The target is a homeobox-leucine zipper protein from the lamiids, and the binder is a small two-helix protein.

Target sequence: MNVSNSQNQKKNHSSSKNKKKRLNEAQVRLLEASFDANRKLDPDHKFHLARELGVPPRQIAIWYQNKRARWKKQSLEVDYNSLQMRLETALSEKKQFEKEIDSLRRELKRTQDMLLVSQGCHPPVSSFSSYCDEGSSSLNDDRRSSWKIVDQTLQFQELYACLMMGYKD

Starting binder, our first reference: QSSESMIRQIESMIERLQSMLETLRRRLENSDDDDEAEILRLLIRHLQLQIQILQLMRDMMDIMAAAQ

Predicted complex (target, then binder):
């Protein structure tokens, strides 16, 4: 059988005595597979990888630290994009609720005004200005205060703008 | 510093909304006016959504800080 077994040859003969070797594509692929199977690097696993790849165990440890840092950063980016999508959906729903609340407030106010007229409130003695007293009714202050307290549109707009623009020096 | 200031602002807004939510729930429980009850239920849902929005903003700020 004339199978020429490659007795393994060195590509970089001047660097064959180098204590620290650069990782080739096959070595990186093996390390990435190892990381995907178990992100934790215990000492036994580190030494086995170092022997298999022909590199110092410290180089394996550094590679794992760097890979874990990159993995965490990529994971945070995915989480951020997911939260951004959920936030945009929630903001759209908030805008819808505000329209519904405003519509119901107008309907309730119109009904309350009709009830006051039907209870024998006489026509104004001297007034055009029955249109202008929308905001000065003190008799319903408790209910108006409750509804007004929920409106925080400017605070939301400010927070949203800061979040989407990020930090600036 | 400004990131901490924004998070404190968000947490303060959440606390205020949670307090108002409790108030509206009690008013709904005591309401005998169907029109008022309908508006109160909608306001309660709107407050709950606002709290969710603030929590999402806070989570995104935490991610941005961790990414730095």
């Amino acid at each position: 059988m004339n199978v020429s077994n490659s007795q393994n040859q060195k590509k970089n003969h001047s660097s064959s005595k180098n204590k620290k070797k650069r990782l080739n594509e096959a070595q990186v692929r093996l390390l990435e597979a190892s990381f995907d199977a178990n992100r934790k690097l215990d000492p036994d696993h580190k030494f086995h990888l170092a022997r298999e790849l022909g590199v110092p165990p410290r180089q394996i440890a550094i590679w794992y630290q760097n890979k874990r840092a990159r993995w965490k950063k990529q994971s945070l980016e995915v989480d951020y994009n997911s939260l951004q999508m959920r936030l945009e959906t929630a903001l759209s729903e908030k805008k819808q609720f505000e329209k519904e609340i405003d519509s119901l407030r107008r309907e309730l106010k119109r009904t309350q005004d009709m009830l006051l007229v039907s209870q024998g409130c006489h026509p104004p003695v001297s007034s055009f200005s029955s249109y202008c007293d929308e905001g000065s009714s003190s008799l319903n202050d408790d209910r108006r205060s409750s509804w007004k307290i929920v409106d925080q549109t400017l605070q939301f707009q400010e927070l949203y703008a800061c979040l989407m623009m990020g930090y600036k020096d | 510093q400004s990131s901490e200031s924004m998070i404190r602002q968000i947490e303060s807004m959440i606390e205020r909304l949670q307090s108002m939510l409790e108030t509206l729930r009690r008013r709904l429980e005591n309401s005998d006016d169907d029109d008022e009850a309908e508006i109160l239920r909608l306001l309660i849902r709107h407050l709950q959504l606002q709290i969710q929005i603030l929590q999402l903003m806070r989570d995104m700020m935490d991610i941005m800080a961790a990414a730095q």

Every structure and every binding effect described here comes from computation; nothing was measured at the bench.

## L43H + L54S

According to the prediction, L43H + L54S makes the binder much worse at holding the target, so the reference stays. Both positions sit on the binder's second helix. In the reference, Leu43 packs against the target's Ile101, Trp147 and Val150, and Leu54 against its Phe156. The variant has no reliably modelled pose, so we can't read any new contacts. Presumably, polar side chains suit these greasy surfaces poorly, but the pair can't be separated.

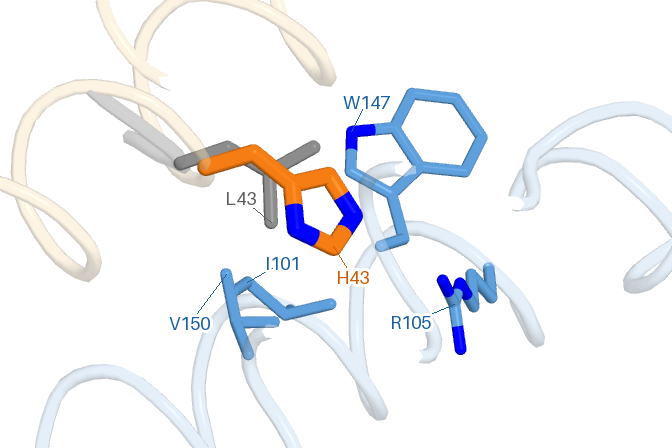
L43H on the binder near target residues Ile101, Arg105, Trp147 and Val150, with the old side chain gray, the new one orange and the target blue. Dashes in these pictures mark polar contacts in a single prediction; a bond that most other predictions lack is treated as absent in the text.

## L49R + M64Q

For binding to the target, L49R + M64Q is predicted to be very harmful, and the reference is unchanged. Leu49, midway along the second helix, packs on the target's Ala90, Glu93, Lys94 and Phe97. Met64, near that helix's end, covers Tyr80, Gly166 and Tyr167. Again the model settles on no dependable pose. Losing two hydrophobic side chains at once is a likely cause, though we can't say which matters more.

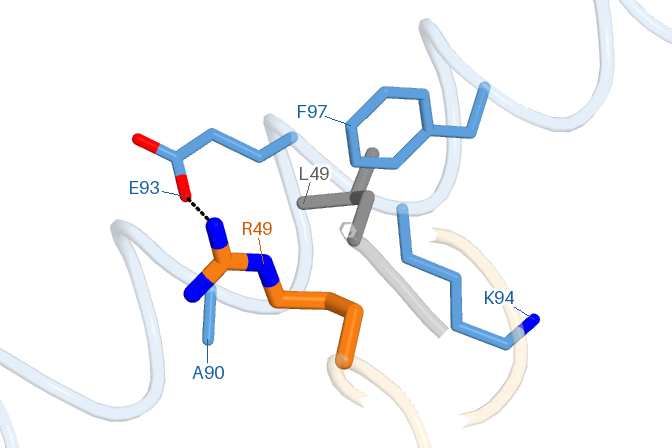
L49R on the binder with target residues Ala90, Glu93, Lys94 and Phe97.

## L42M

Adding L42M to the binder should make binding far weaker, so we keep the reference. Here is a puzzle. Leu42, on the second helix, packs on the target's Phe97, Glu100 and Ile101; Met42 keeps all three and adds Leu104. Elsewhere, the binder's Arg27 loses its hydrogen bond to Ser146, and Ile39 no longer packs on Trp147. Those losses may contribute, but the contacts at position 42 itself don't explain so large a drop.

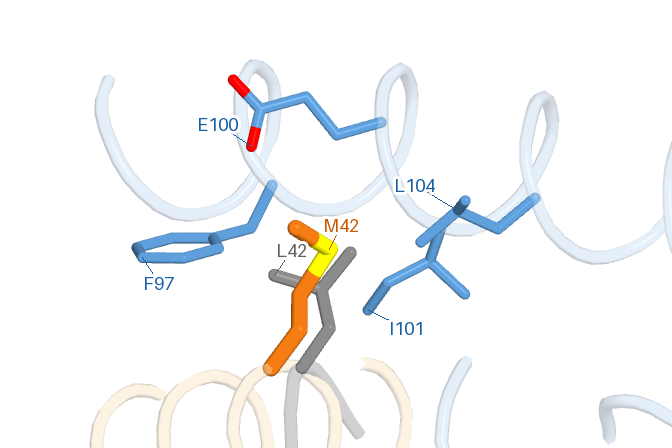
L42M on the binder with target residues Phe97, Glu100, Ile101 and Leu104.

## Q9M + M13V

In this binder, Q9M + M13V is predicted to reduce binding, and the reference holds. Both residues are on the first helix. Gln9 only grazes the target's Gln155 and Leu159, while Met13 packs on Gln155, Phe156 and Leu159. In the variant the binder shifts: Met9 brushes Leu163, and Val13 has no lasting contact. Valine's shorter side chain may reach less well, but Q9M changes at the same time.

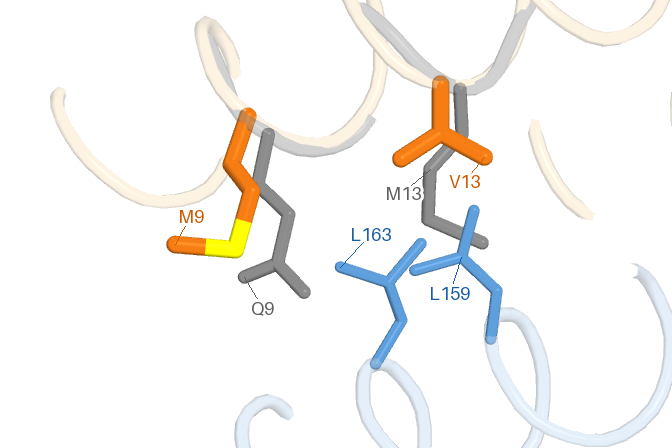
Q9M and M13V, with the old binder laid onto the new pose, near target residues Leu159 and Leu163.

## I39L

According to the prediction, I39L makes the binder better at holding the target. This variant becomes the reference, and Leu39 is carried forward. Position 39 is on the second helix, where Ile39 packs on the target's Leu104, Leu108 and Trp147. Leu39 keeps the two leucines but gives up Trp147. Meanwhile, the binder's His46 gains a hydrogen bond to Glu98, and Arg27 no longer sits close to the like-charged Arg143. Easing that repulsion may help.

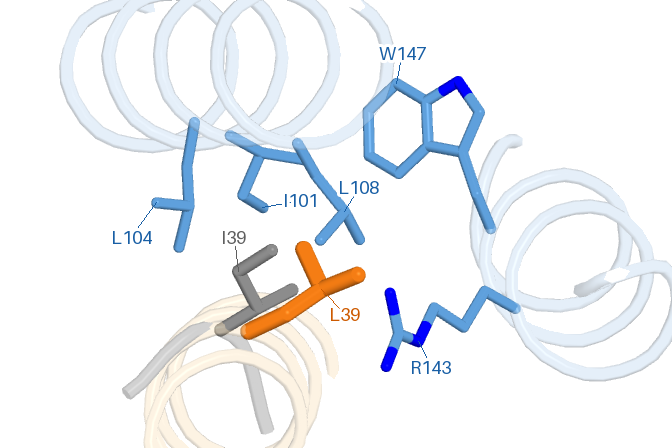
I39L on the binder with target residues Ile101, Leu104, Leu108, Arg143 and Trp147.

## L39F + L43I

For binding to the target, L39F + L43I is predicted to be harmful, and the reference remains. Leu39 packs on the target's Leu104 and Leu108; the bulkier Phe39 reaches Ile101, Leu104 and Arg105 instead. Leu43 packs on Ile101, Ser146 and Trp147, whereas Ile43 makes only slight contact with Ile101 and Trp147. The thinner packing at 43 may count against the variant, but the two effects are entangled.

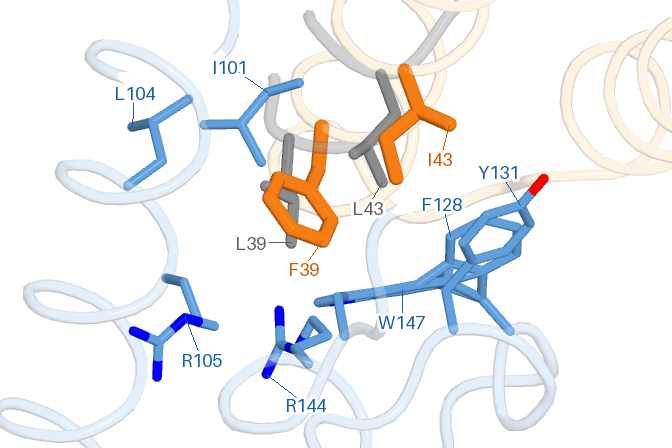
L39F and L43I on the binder with target residues Ile101, Leu104, Arg105, Phe128, Tyr131, Arg144 and Trp147.

## L39V + Q50W

Adding L39V + Q50W to the binder should make binding much weaker, so the reference stands. Leu39 packs on the target's Leu104 and Leu108, and Gln50, further along the same helix, on Lys94 and Phe156. No trustworthy pose emerges for the variant. Valine is smaller than leucine and tryptophan far bulkier than glutamine, so a poor fit at either site is possible.

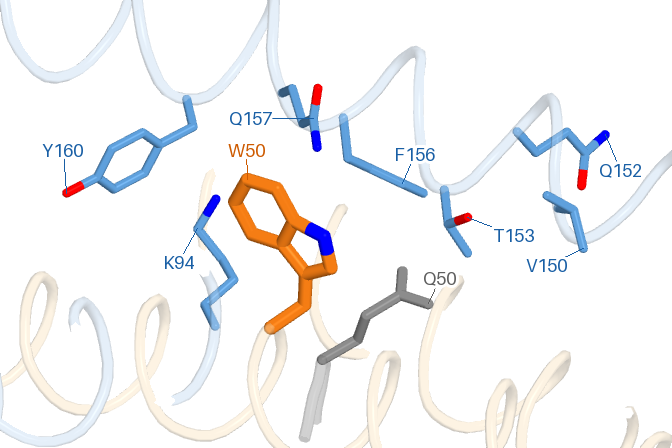
Q50W on the binder with target residues Lys94, Val150, Gln152, Thr153, Phe156, Gln157 and Tyr160.

## S2E + D32P

In this binder, S2E + D32P is predicted to leave binding about the same, and we don't carry it forward. Ser2 lies in the loop before the first helix, and Asp32 in the loop between the helices. Neither has a lasting target contact. Glu2 now just grazes the target's Tyr167, and Pro32 still touches nothing steadily. The binder's Met13 loses Phe156, with no clear predicted cost.

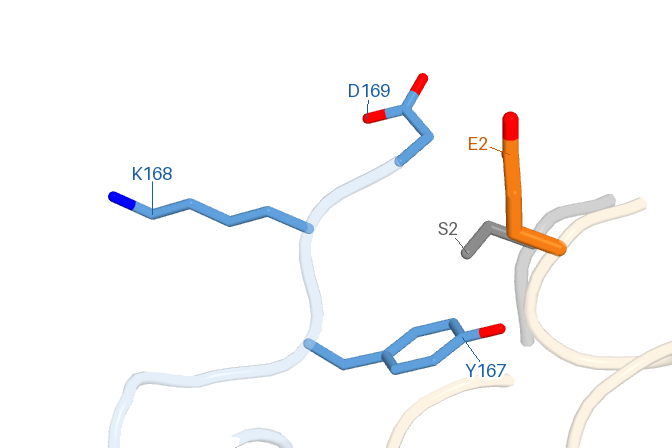
S2E on the binder with target residues Tyr167, Lys168 and Asp169.

## L56I

According to the prediction, L56I makes the binder no better or worse, to any clear degree, at holding the target, so the reference stays. Leu56, on the second helix, packs on the target's Arg86 and Leu87. Ile56 keeps both and adds Leu83. The two side chains are equally large and equally greasy, which probably explains why the swap is tolerated.

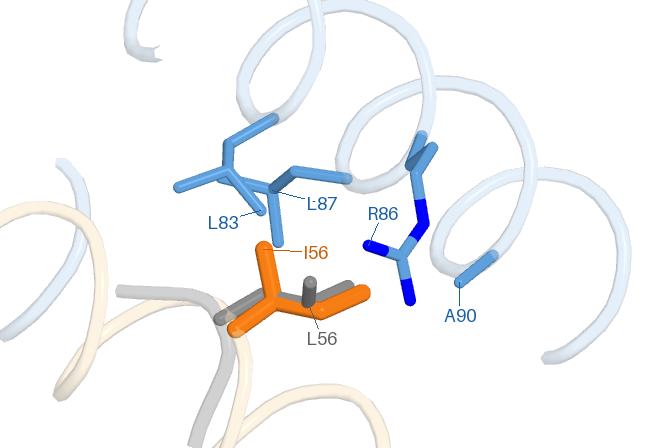
L56I on the binder with target residues Leu83, Arg86, Leu87 and Ala90.

## D35I

For binding to the target, D35I is predicted to be largely inconsequential, and the reference is kept. Asp35, at the start of the second helix, packs on the target's Leu108. Ile35 does the same and reaches Thr111 too. We might expect a greasy side chain to gain something beside a leucine, but the extra contact brings no clear predicted benefit.

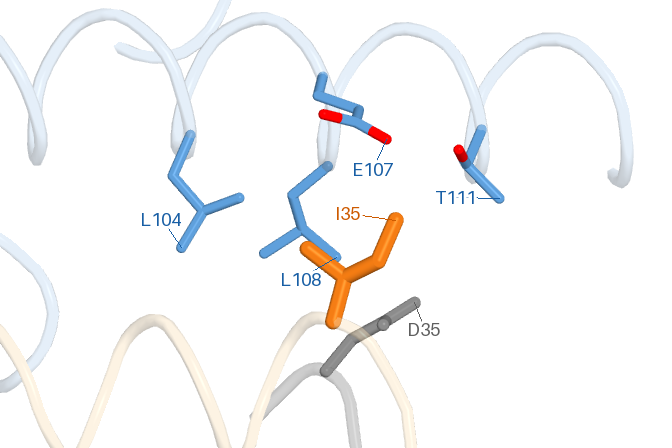
D35I on the binder with target residues Leu104, Glu107, Leu108 and Thr111.

## Q9W

Adding Q9W to the binder should make binding weaker, so we stay with the reference. Gln9 lightly touches the target's Leu159; Trp9 has no steady contact at all. One turn along the first helix, Met13 loses its packing on Phe156 and Leu159, while His46 gains Lys94. The large tryptophan ring probably doesn't fit here without disturbing its neighbors.

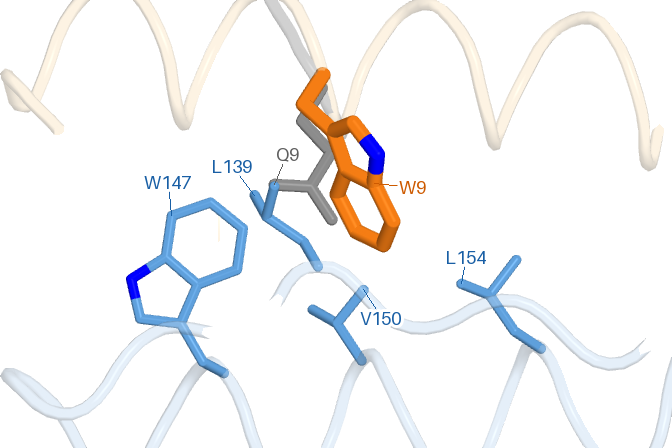
Q9W, with the old binder laid onto the new pose, near target residues Leu139, Trp147, Val150 and Leu154.

## L56K

In this binder, L56K is predicted to reduce binding greatly, and the reference is unchanged. Leu56 packs on the target's Arg86 and Leu87. In the variant the binder adopts a different pose, where Lys56 packs on Glu93 and Phe97 and forms a salt bridge with Glu93. That new bridge evidently doesn't compensate in the prediction. A positive charge is likely unwelcome in the original pose, next to Arg86.

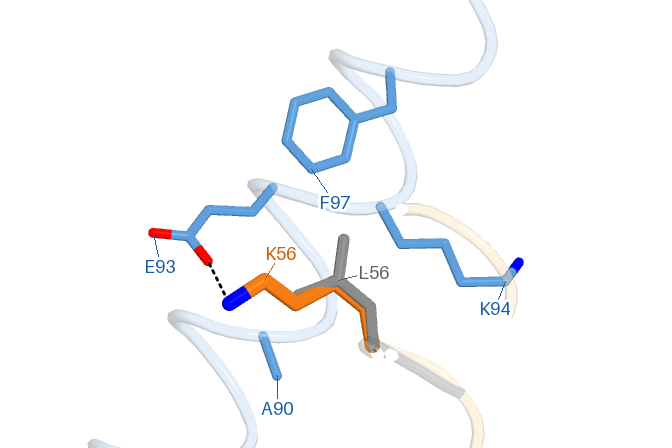
L56K, with the old binder laid onto the new pose, near target residues Ala90, Glu93, Lys94 and Phe97.

## E36Q + L49Y

According to the prediction, E36Q + L49Y makes the binder worse at holding the target, so the reference remains. Glu36 has no steady contact, and Gln36 only brushes the target's Asp142. Leu49 packs on Ala90, Glu93, Lys94 and Phe97; Tyr49 loses Lys94 but gains a hydrogen bond to Glu93. Elsewhere, Gln50 loses Phe156 and Met60 loses Leu163. Tyrosine's bulk may be behind this, but the pair leaves that open.

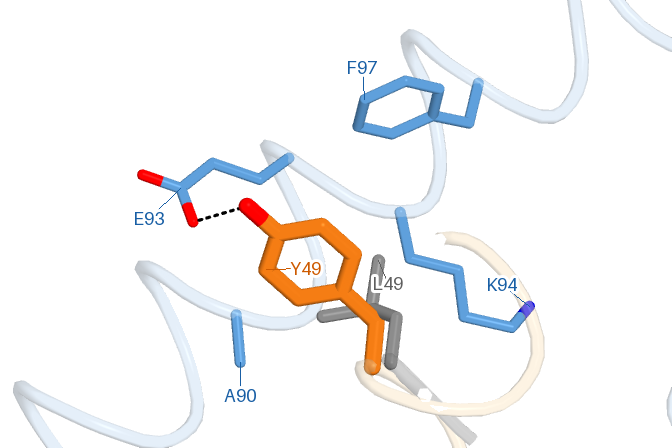
L49Y on the binder with target residues Ala90, Glu93, Lys94 and Phe97.

## L56Q + M60I

For binding to the target, L56Q + M60I is predicted to be very harmful, and the reference holds. Leu56 packs on the target's Arg86 and Leu87. Met60, one turn on, covers Tyr80, Leu83, Gln84, Leu87 and Leu163. The variant has no pose we can rely on. Ile56 was tolerated, so the polarity of glutamine is a reasonable suspect, but M60I could be equally to blame.

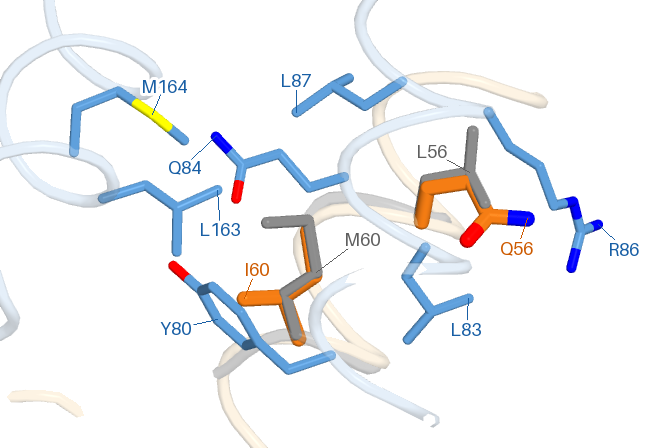
L56Q and M60I, with the variant laid onto the earlier design's pose, near target residues Tyr80, Leu83, Gln84, Arg86, Leu87, Leu163 and Met164.

## Q9A + R27M

Adding Q9A + R27M to the binder should make binding weaker, so the reference stands. Gln9 grazes the target's Leu159, and Ala9 reaches nothing steadily. Arg27, near the end of the first helix, packs on Asp142; Met27 packs on Ser146 and Trp147 instead. Losing a positive charge beside an aspartate may hurt, though Q9A clouds the picture.

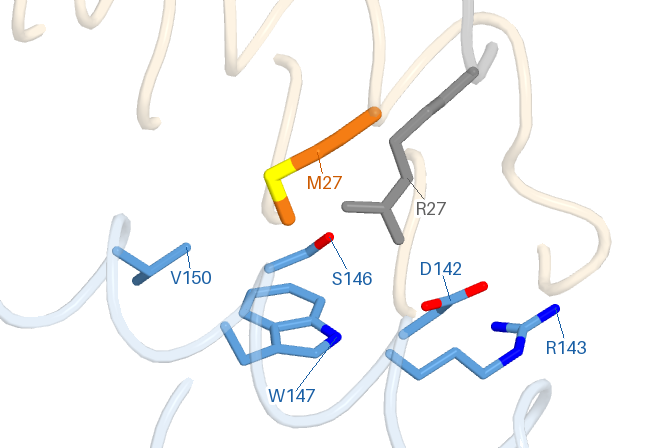
R27M on the binder with target residues Asp142, Arg143, Ser146, Trp147 and Val150.

## I53A + M61V

In this binder, I53A + M61V is predicted to boost binding, and both substitutions join the reference. On the second helix, Ile53 packs on the target's Leu87, Ala90, Leu91, Lys94 and Phe156; Ala53 keeps only Phe156. Val61 still packs on Leu163, as Met61 did. The first helix gains: Gln9 packs on Leu159, Leu17 on Gln152, and Met13's backbone hydrogen-bonds to Gln152. Smaller side chains may let that helix settle closer, but neither substitution can claim the credit.

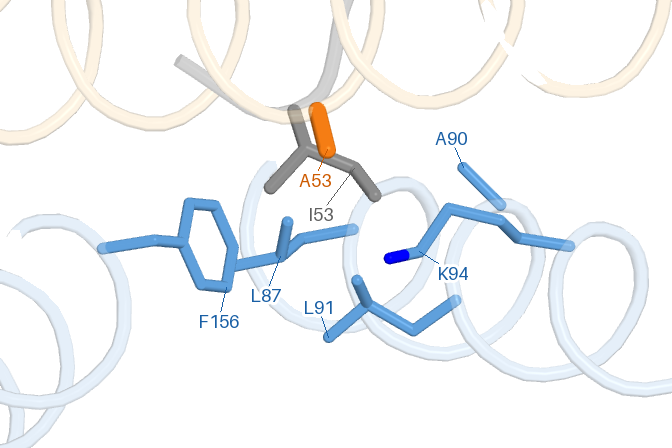
I53A on the binder with target residues Leu87, Ala90, Leu91, Lys94 and Phe156.

## L42H + L56F

According to the prediction, L42H + L56F makes the binder much worse at holding the target, and the reference stays. Leu42 packs on the target's Phe97, Glu100, Ile101 and Leu104, and Leu56 on Arg86 and Leu87. The model offers no dependable pose. Histidine is more polar than leucine and phenylalanine is bulkier; either could be at fault.

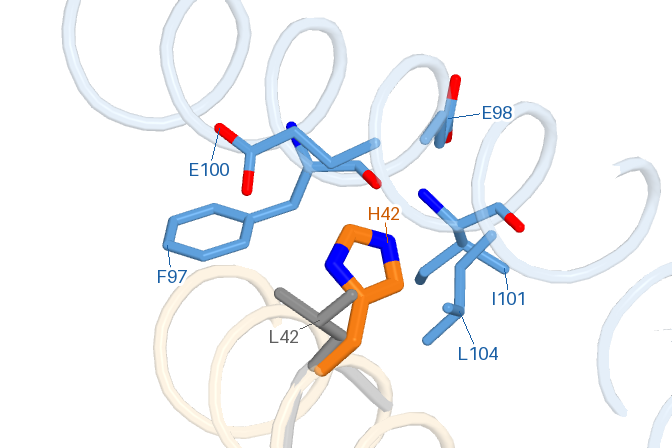
L42H, with the variant laid onto the earlier design's pose, near target residues Phe97, Glu98, Glu100, Ile101 and Leu104.

## The design we end with

The best design overall is the one carrying I39L, I53A and M61V, predicted to bind far better than the starting binder.

Final binder: QSSESMIRQIESMIERLQSMLETLRRRLENSDDDDEAELLRLLIRHLQLQIQALQLMRDMVDIMAAAQ

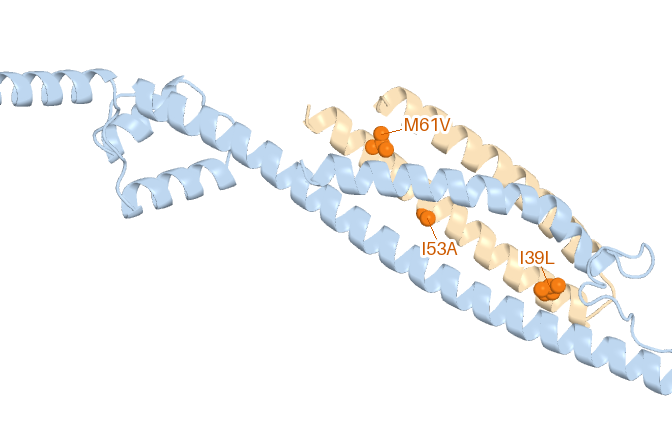
The whole final complex, with the target pale blue, the binder pale orange and the side chains that differ from the start shown as orange spheres.

## What this target wants from a binder

The predictions favor a greasy stripe along the binder's second helix. Leu42 is the firmest case: even methionine costs a lot there, and histidine fails in a pair. Position 39 prefers leucine to isoleucine, while phenylalanine and valine appear only in losing pairs. Position 56 accepts leucine or isoleucine but not lysine; glutamine and phenylalanine remain doubtful. Leu43, Leu49, Met60 and Met64 also look worth keeping, though they were changed only in pairs.

Bigger isn't always better. Alanine at 53 and valine at 61 are favored together, with their separate effects unknown. On the first helix, keep Met13 and Gln9: tryptophan at 9 is predicted to hurt by itself, and methionine and alanine there come only in losing pairs. Arg27 is a cautious keep for the same reason. Position 35 is forgiving, and so, as a pair, are the loop positions 2 and 32.

Above all, avoid putting charge or extra polarity into the greasy stripe. A new salt bridge or hydrogen bond at its edge doesn't guarantee a better predicted binder.